The target is the fimbrial assembly protein PilN from Candidatus Electrothrix marina.

Target sequence: MPTSLDLHVTRLIVDQDSVELTGTTDAFKNVNTIKSLLAESDRYADVNIVSATNGKEGEGIRFEIKLQLAGAEGENP

Starting antibody Fv, numbered sequentially along each chain: VH: QVQLQQSGAELVKPGASVKLSCKASGYTSRNQRFYWVKQRPGQGLEWIGEILLADGKTNFNEKFKSKATLTVDKSSSTAYMQLSSLTSEDSAVYYCTRRYALKYWGQGTLVTVSA VL: DIQMTQSPASLSVSVGETVTITCRASENIDYLLAWYQQKQGKSPQLLVYATDVLADGVPSRFSGSGSGTQYSLKINSLQSEDFGSYYCQHTKGTPRTFGGGTKLEIK

Structure prediction before any mutation:
Amino acid sequence: MPTSLDLHVTRLIVDQDSVELTGTTDAFKNVNTIKSLLAESDRYADVNIVSATNGKEGEGIRFEIKLQLAGAEGENP
Amino acid sequence: QVQLQQSGAELVKPGASVKLSCKASGYTSRNQRFYWVKQRPGQGLEWIGEILLADGKTNFNEKFKSKATLTVDKSSSTAYMQLSSLTSEDSAVYYCTRRYALKYWGQGTLVTVSA
Amino acid sequence: DIQMTQSPASLSVSVGETVTITCRASENIDYLLAWYQQKQGKSPQLLVYATDVLADGVPSRFSGSGSGTQYSLKINSLQSEDFGSYYCQHTKGTPRTFGGGTKLEIK
């Protein structure tokens, strides 16, 4: 994880096969960096940016990322 | 560390089919995909497609959708690519890779289509 | 399909020089761009992903930058082991198209 990445998680919803991650950051580039770092890990089958929009004054960029899991596995982390 | 071992070189005639294999060893995850890449001699890289280890679902470059069939064997962590109706345009090195940003590459399999 | 136009196609340079290779996408790829190095007779190796994140073990003389449709790979103070071919690739969608490549040769 880059040490300079501005990331504020505001919501995490965990389902059986997916995780929805909502947060804010100070630049659109950071949303794509977060996506790439998560996708490069071996923990998720898919990582998709659902939305990234300018927030109201002072909020920065609001984003939502959906993480997909491939169901039950035999691999032990 | 992940290693990808690909099957050996193939010399085949036009019109035939060939099935290439790519075995992953080391630490693996069913949430990851195998990717396939083509490189003709002296030319660049072409992305063929991908297959998810867990369920065998695929996405293809449309250029290759009728040429390549992708399958996996979950128990052995082995991916397969069958190339059909071979022509001289299919003569190339074929790589398998893993990870979103194609971090792990096999050694490549040379396919030569010759009358 | 998103097309990737890479330039230059080839470049002849000396050890110690600084080079920049560019890659242009036919549409916005939102920083979702990777760079690969391929030495003669070898498999490609990942150098950079997400525009500017260095892959593990890649020397700091490599750096990536860009936004929107225009991206660059910079190699400071070339070493003899840096000669070979370089490819960009977008990772925004399917197909994950490669650029045409840049052959970096010793002068």

All structures and binding outcomes described here are computed, not measured.

Step 1 changes L to W at heavy position 52, where the leucine rests against A45 in a target strand. Applied to this binder, the edit is predicted to yield a much looser binder of PilN. No reliable pose emerges, so the new contacts are unknown. The indole may be too bulky for a spot that leucine fills beside a small alanine.

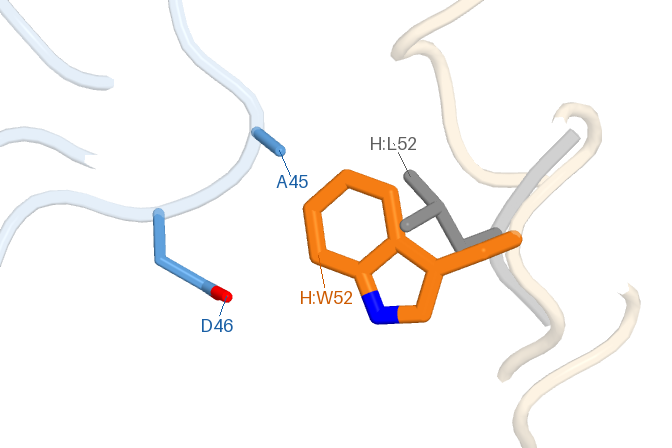
L to W at heavy position 52, with the variant laid onto the earlier pose near target A45 and D46; close-ups show the old side chain in gray, the new one in orange and target residues in blue. Only one of the repeated predictions is pictured each time, with dashes for its possible hydrogen bonds; some don't hold up in repeat predictions, and the text doesn't count them.

Step 2 returns to the starting design, changing R to Y at heavy position 33 and Y to H at heavy position 100. The arginine hydrogen-bonds to the backbone of target A45 and forms a salt bridge with D46, while the tyrosine lies against target A39. The variant's modelled grip is far looser than before. Its placement is uncertain, but tyrosine cannot supply the charge that pairs with D46, and histidine offers A39 a smaller, more polar ring. Either edit could be responsible.

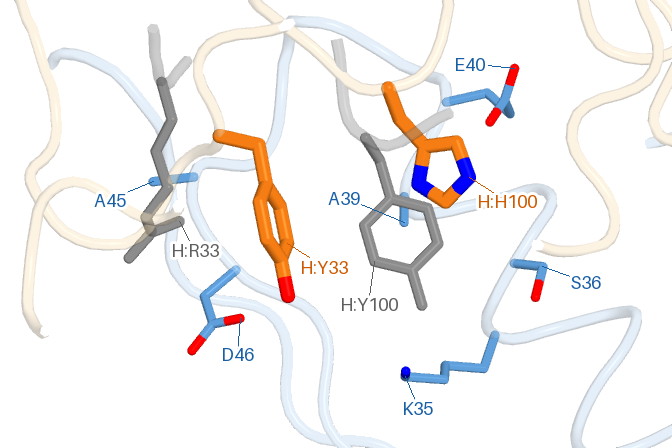
R to Y at heavy position 33 and Y to H at heavy position 100, with target A39, A45 and D46.

Step 3 changes R to L at heavy position 30, Y to Q at light position 31 and D to Q at light position 52. Heavy R30 hydrogen-bonds to the backbone of target A70 and G71 and lies along A72 and E73. Light Y31 contacts target K29 and N32, and light D52 forms a salt bridge with K29. Together, the edits are predicted to weaken binding. No dependable pose is available, though the combination removes hydrogen-bond donors at one site and both an aromatic and an acidic partner of K29 at another.

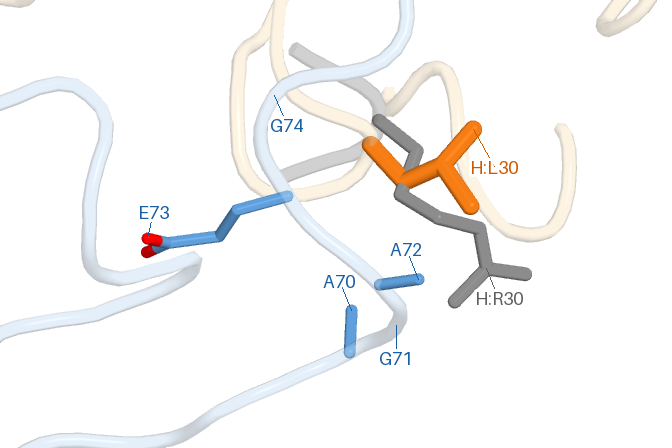
R to L at heavy position 30, with target A70 through G74.

Step 4 again changes R to L at heavy position 30, now with D to T at light position 52. In the starting design, these residues engage the target's A70 to E73 stretch and K29, respectively. The prediction is a large reduction in binding. The variant cannot be placed with confidence. Leucine has no side-chain donors and threonine no charge, so both polar attachments are probably compromised. The contacts do not explain why this loss exceeds that of step 3.

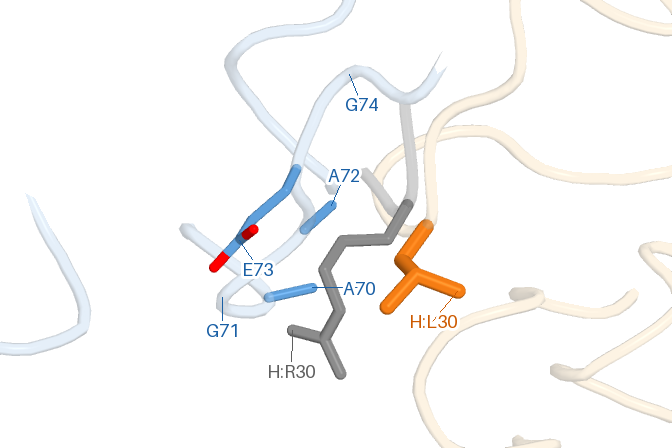
R to L at heavy position 30, beside target A70, G71, A72 and E73.

Step 5 changes N to K at heavy position 31. The asparagine hydrogen-bonds to the backbone of target R43 and A70 and also nestles against Y44 and A45. Carrying this edit, the binder is expected to attach less firmly. The new geometry is unresolved. A compact polar group can link the two target loops, whereas a long, flexible lysine that only donates hydrogen bonds probably struggles to do so.

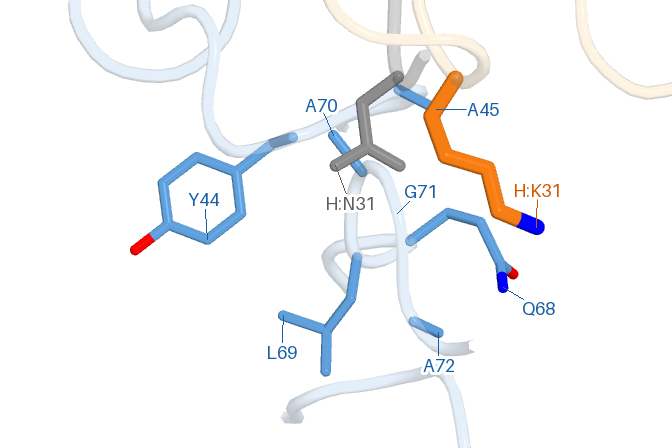
N to K at heavy position 31, with target Y44, A45, L69 and A70.

Step 6 changes S to I at heavy position 29, A to L at heavy position 101 and D to N at light position 52. The serine touches target D42 and hydrogen-bonds to its backbone, the alanine's backbone bonds to target E40, and the aspartate pairs with target K29. Computed affinity following these edits turns out much lower. No credible pose results. Larger hydrophobic groups may crowd the acidic D42 and E40, and asparagine gives up the charge facing K29, but these effects cannot be separated.

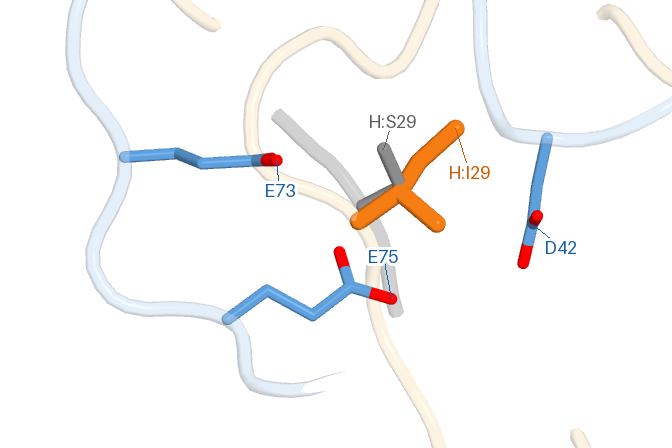
S to I at heavy position 29, with the variant laid onto the earlier pose near target D42, E73 and E75.

Step 7 changes Y to I at heavy position 100, the CDR-H3 residue that lies against A39 on the target helix. This edit alone is predicted to yield a far looser binder. With no trustworthy pose, the reason is an inference: hydrophobicity seems insufficient here, and a short, branched side chain may not reproduce the reach and flat face of the ring.

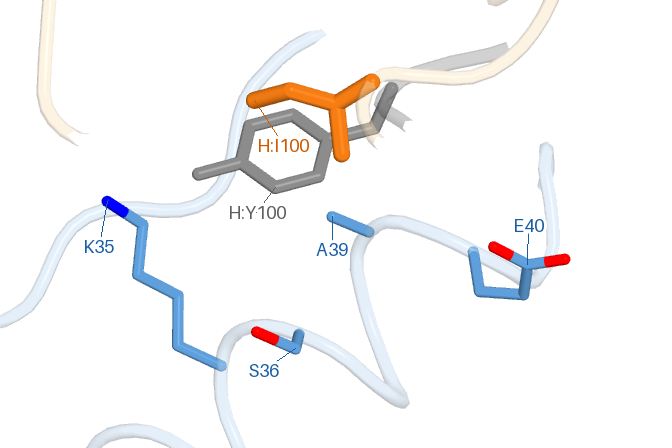
Y to I at heavy position 100, with target K35, S36, A39 and E40.

Step 8 changes N to F at heavy position 31, L to I at heavy position 52 and L to I at light position 32. The asparagine bonds to the backbone of target R43 and A70, while the heavy and light leucines touch target A45 and K35, respectively. The variant's predicted grip is much looser than before. Its orientation is not established. Phenylalanine cannot form side-chain hydrogen bonds, and each isoleucine branches nearer the backbone than leucine does, so any of the edits could spoil the fit.

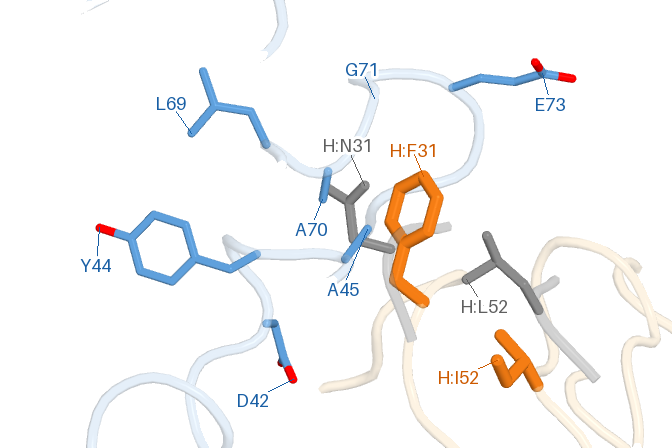
N to F at heavy position 31 and L to I at heavy position 52, with target Y44, A45, L69 and A70.

Step 9 changes Y to G at heavy position 100, removing the side chain that covers target A39. The edit is predicted to weaken binding. Again the pose is uncertain. Losses with both glycine and isoleucine suggest that the tyrosine itself matters, and the milder loss here hints that an ill-fitting side chain can cost more than none. The starting design remains the best design so far.

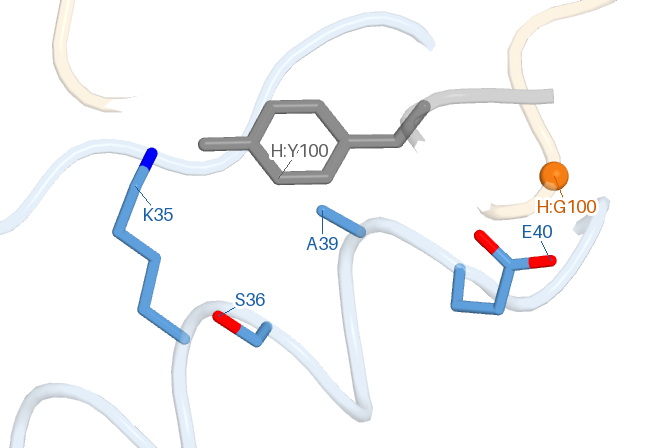
Y to G at heavy position 100, with the variant laid onto the earlier pose near target K35, S36, A39 and E40.

Step 10 changes L to F at light position 32, where the leucine in CDR-L1 touches target K35. The prediction is enhanced binding. Phenylalanine keeps that contact and also reaches target N32, while light V53 gains a contact with target P2. The broader ring probably covers more of the helix, including the nonpolar stem of the lysine. The edit is carried forward, and this variant becomes the best design so far.

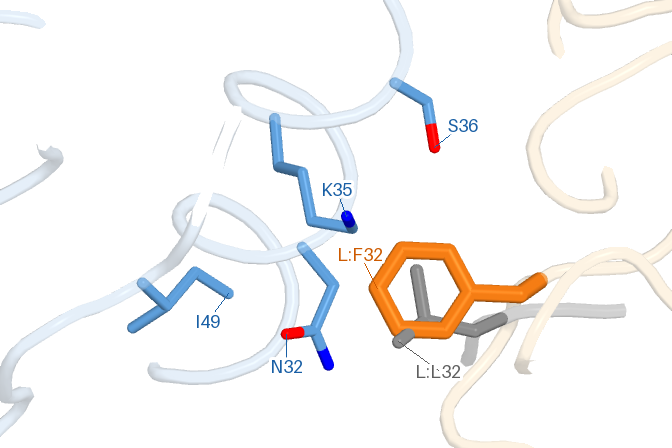
L to F at light position 32, with target N32, K35, S36 and I49.

Step 11 changes N to Y at heavy position 31, D to N at light position 30 and Y to I at light position 49. Heavy N31 bonds to the backbone of target R43 and A70, the backbone of light D30 bonds to target N32, and the framework residue light Y49 lies against target L37 and E40. Carrying these edits, the binder is expected to attach less firmly.

Heavy Y31 still touches R43 and Y44 but trades the earlier hydrogen bonds for one to the backbone of target L69. Light N30 keeps its backbone bond, whereas light I49 retains E40 and loses L37. Heavy R30 also loses its bond to A70, and light V53 leaves P2. Weaker anchoring at A70 and reduced helix coverage are both plausible causes. The edits are dropped.

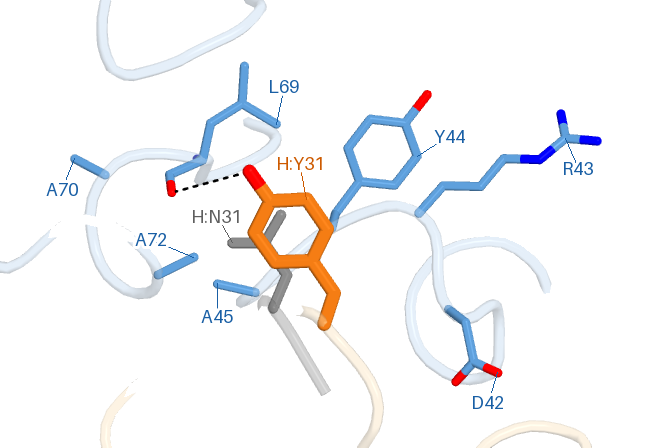
N to Y at heavy position 31, with target R43, Y44, L69 and A70.

Step 12 changes Q to M at heavy position 32, D to E at light position 30 and V to L at light position 53. The glutamine touches target D42, the aspartate's backbone bonds to target N32, and the valine touches target P2. Predicted affinity following these edits turns out higher.

Light L53 now lies against target T33 and L37, light E30 preserves the backbone bond, and heavy M32 only grazes D42. Heavy R99 loses its salt bridge with target E40. The longer leucine's nonpolar contact with the helix is a plausible source of the gain, although no variant isolates it. All three edits enter the best design so far.

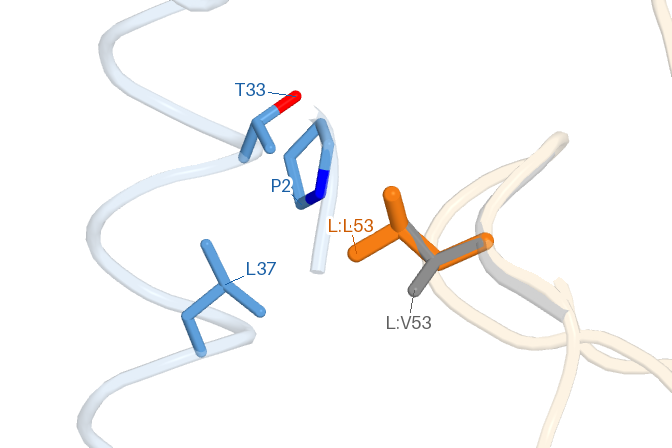
V to L at light position 53, with target P2, T33 and L37.

Step 13 changes Y to V at light position 31, where the tyrosine lies against target K29. Applied to the best design so far, the edit is predicted to yield a much looser binder. No convincing pose is found. Valine is probably too short to replace a ring lying along the lysine side chain, and the tyrosine is kept.

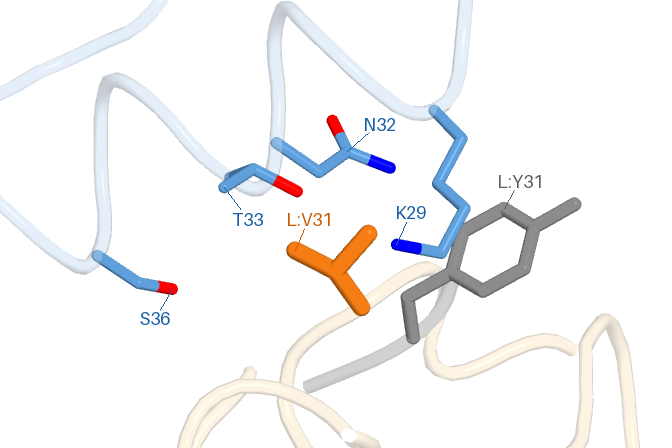
Y to V at light position 31, with the variant laid onto the earlier pose near target K29, N32, T33 and S36.

Step 14 changes A to S at heavy position 101 and F to Y at light position 32. The alanine bonds to target E40 through its backbone, and the phenylalanine covers target N32 and K35. The variant's modelled grip is tighter than before.

Heavy S101 keeps the backbone bond and adds a side-chain hydrogen bond to E40. Light Y32 keeps the ring contacts and hydrogen-bonds to N32, although light E30 loses its backbone bond to that residue. Each added hydroxyl appears to find a polar partner with little change in shape, but their separate contributions are unknown. Both edits join the best design so far.

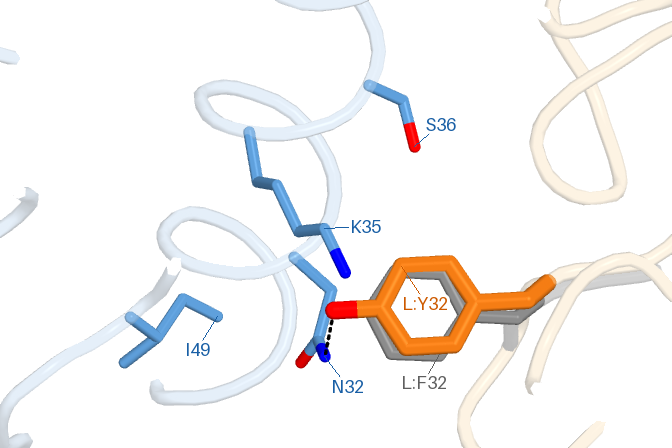
F to Y at light position 32, with target N32, K35, S36 and I49.

Step 15 changes N to H at heavy position 31, K to R at heavy position 57 and D to L at light position 52. The asparagine bonds to the backbone of target R43 and A70, the lysine has no persistent target contact, and the aspartate pairs with target K29. The combination is predicted to weaken binding sharply.

Heavy H31 preserves the backbone bonds and extends to target A45 and L69, and heavy R57 gains a salt bridge with target D46. However, light L52 makes no stable contact, and heavy L52 separates from A45. These losses may outweigh the gains. The K29 salt bridge is a likely factor, since every variant lacking light D52 fares worse, though always alongside other edits. None of these edits is kept.

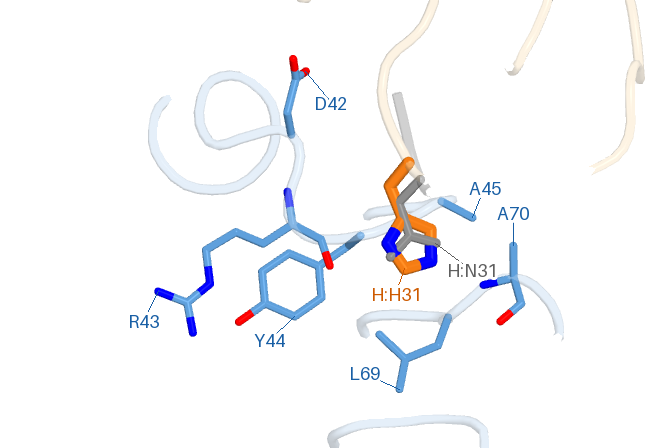
N to H at heavy position 31, with target R43, Y44, A45, L69 and A70.

Step 16 changes R to L at heavy position 33 and E to L at light position 30. The arginine bonds to the backbone of target A45 and pairs with D46, while the glutamate only brushes target N32. The prediction is greatly reduced binding. The variant has no reliable pose. Loss of the arginine is the likelier cause, given its richer contacts and the similar result in step 2, but neither step tests it alone.

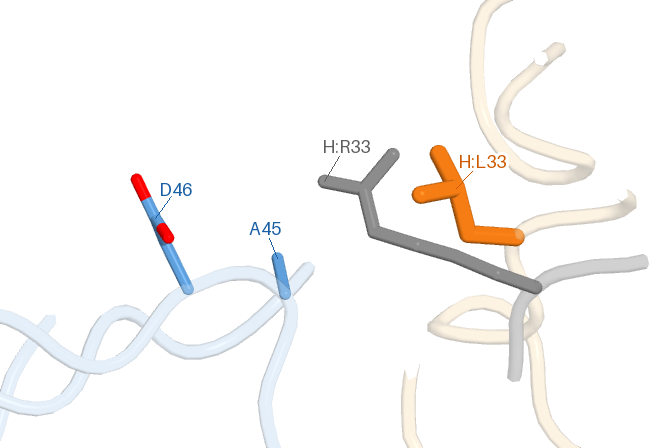
R to L at heavy position 33, with target A45 and D46.

The best design overall comes from step 14. It carries Q to M at heavy position 32, A to S at heavy position 101, D to E at light position 30, L to Y at light position 32 and V to L at light position 53. It is predicted to bind far better than the starting design, with moderate confidence in the modelled interface.

Final sequence: VH: QVQLQQSGAELVKPGASVKLSCKASGYTSRNMRFYWVKQRPGQGLEWIGEILLADGKTNFNEKFKSKATLTVDKSSSTAYMQLSSLTSEDSAVYYCTRRYSLKYWGQGTLVTVSA VL: DIQMTQSPASLSVSVGETVTITCRASENIEYYLAWYQQKQGKSPQLLVYATDLLADGVPSRFSGSGSGTQYSLKINSLQSEDFGSYYCQHTKGTPRTFGGGTKLEIK

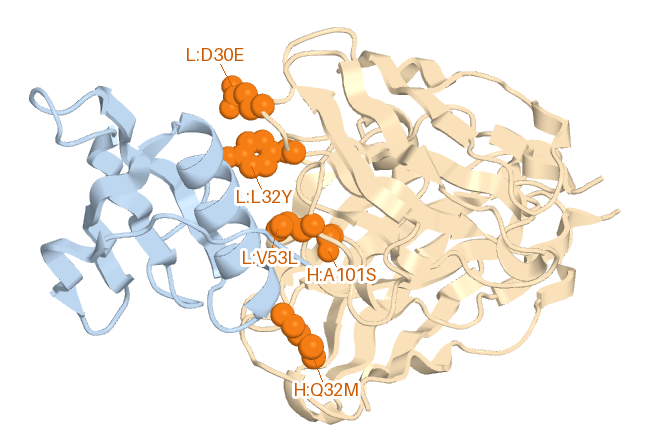
The whole final complex, with the target in pale blue, the binder in pale orange and side chains that differ from the start as orange spheres.

Along the target helix from K29 to E40, the predictions favor aromatic coverage supported by well-placed polar groups. Single edits give the clearest support for tyrosine at heavy position 100 against A39, tyrosine at light position 31 against K29, and a ring at light position 32 across N32 and K35. Combined edits also favor a hydroxyl on that ring, serine at heavy position 101 for E40, and light Y49 and L53 against L37. An acidic residue at light position 52 appears important for K29.

At the adjoining target loops and strand, the predictions favor backbone hydrogen bonds and complementary charge. Heavy S29, R30 and N31 hold the backbone at target D42, R43 and A70. Heavy R33 pairs with D46, heavy R98 and R99 pair with D42 in the final model, and heavy L52 fits against A45. The predictions argue against tryptophan at heavy position 52, lysine at heavy position 31, replacing the contacting tyrosines with smaller aliphatic residues and, less directly, neutralizing the partners of K29 and D46. The favored edits extend contact with the helix while leaving these anchors in place.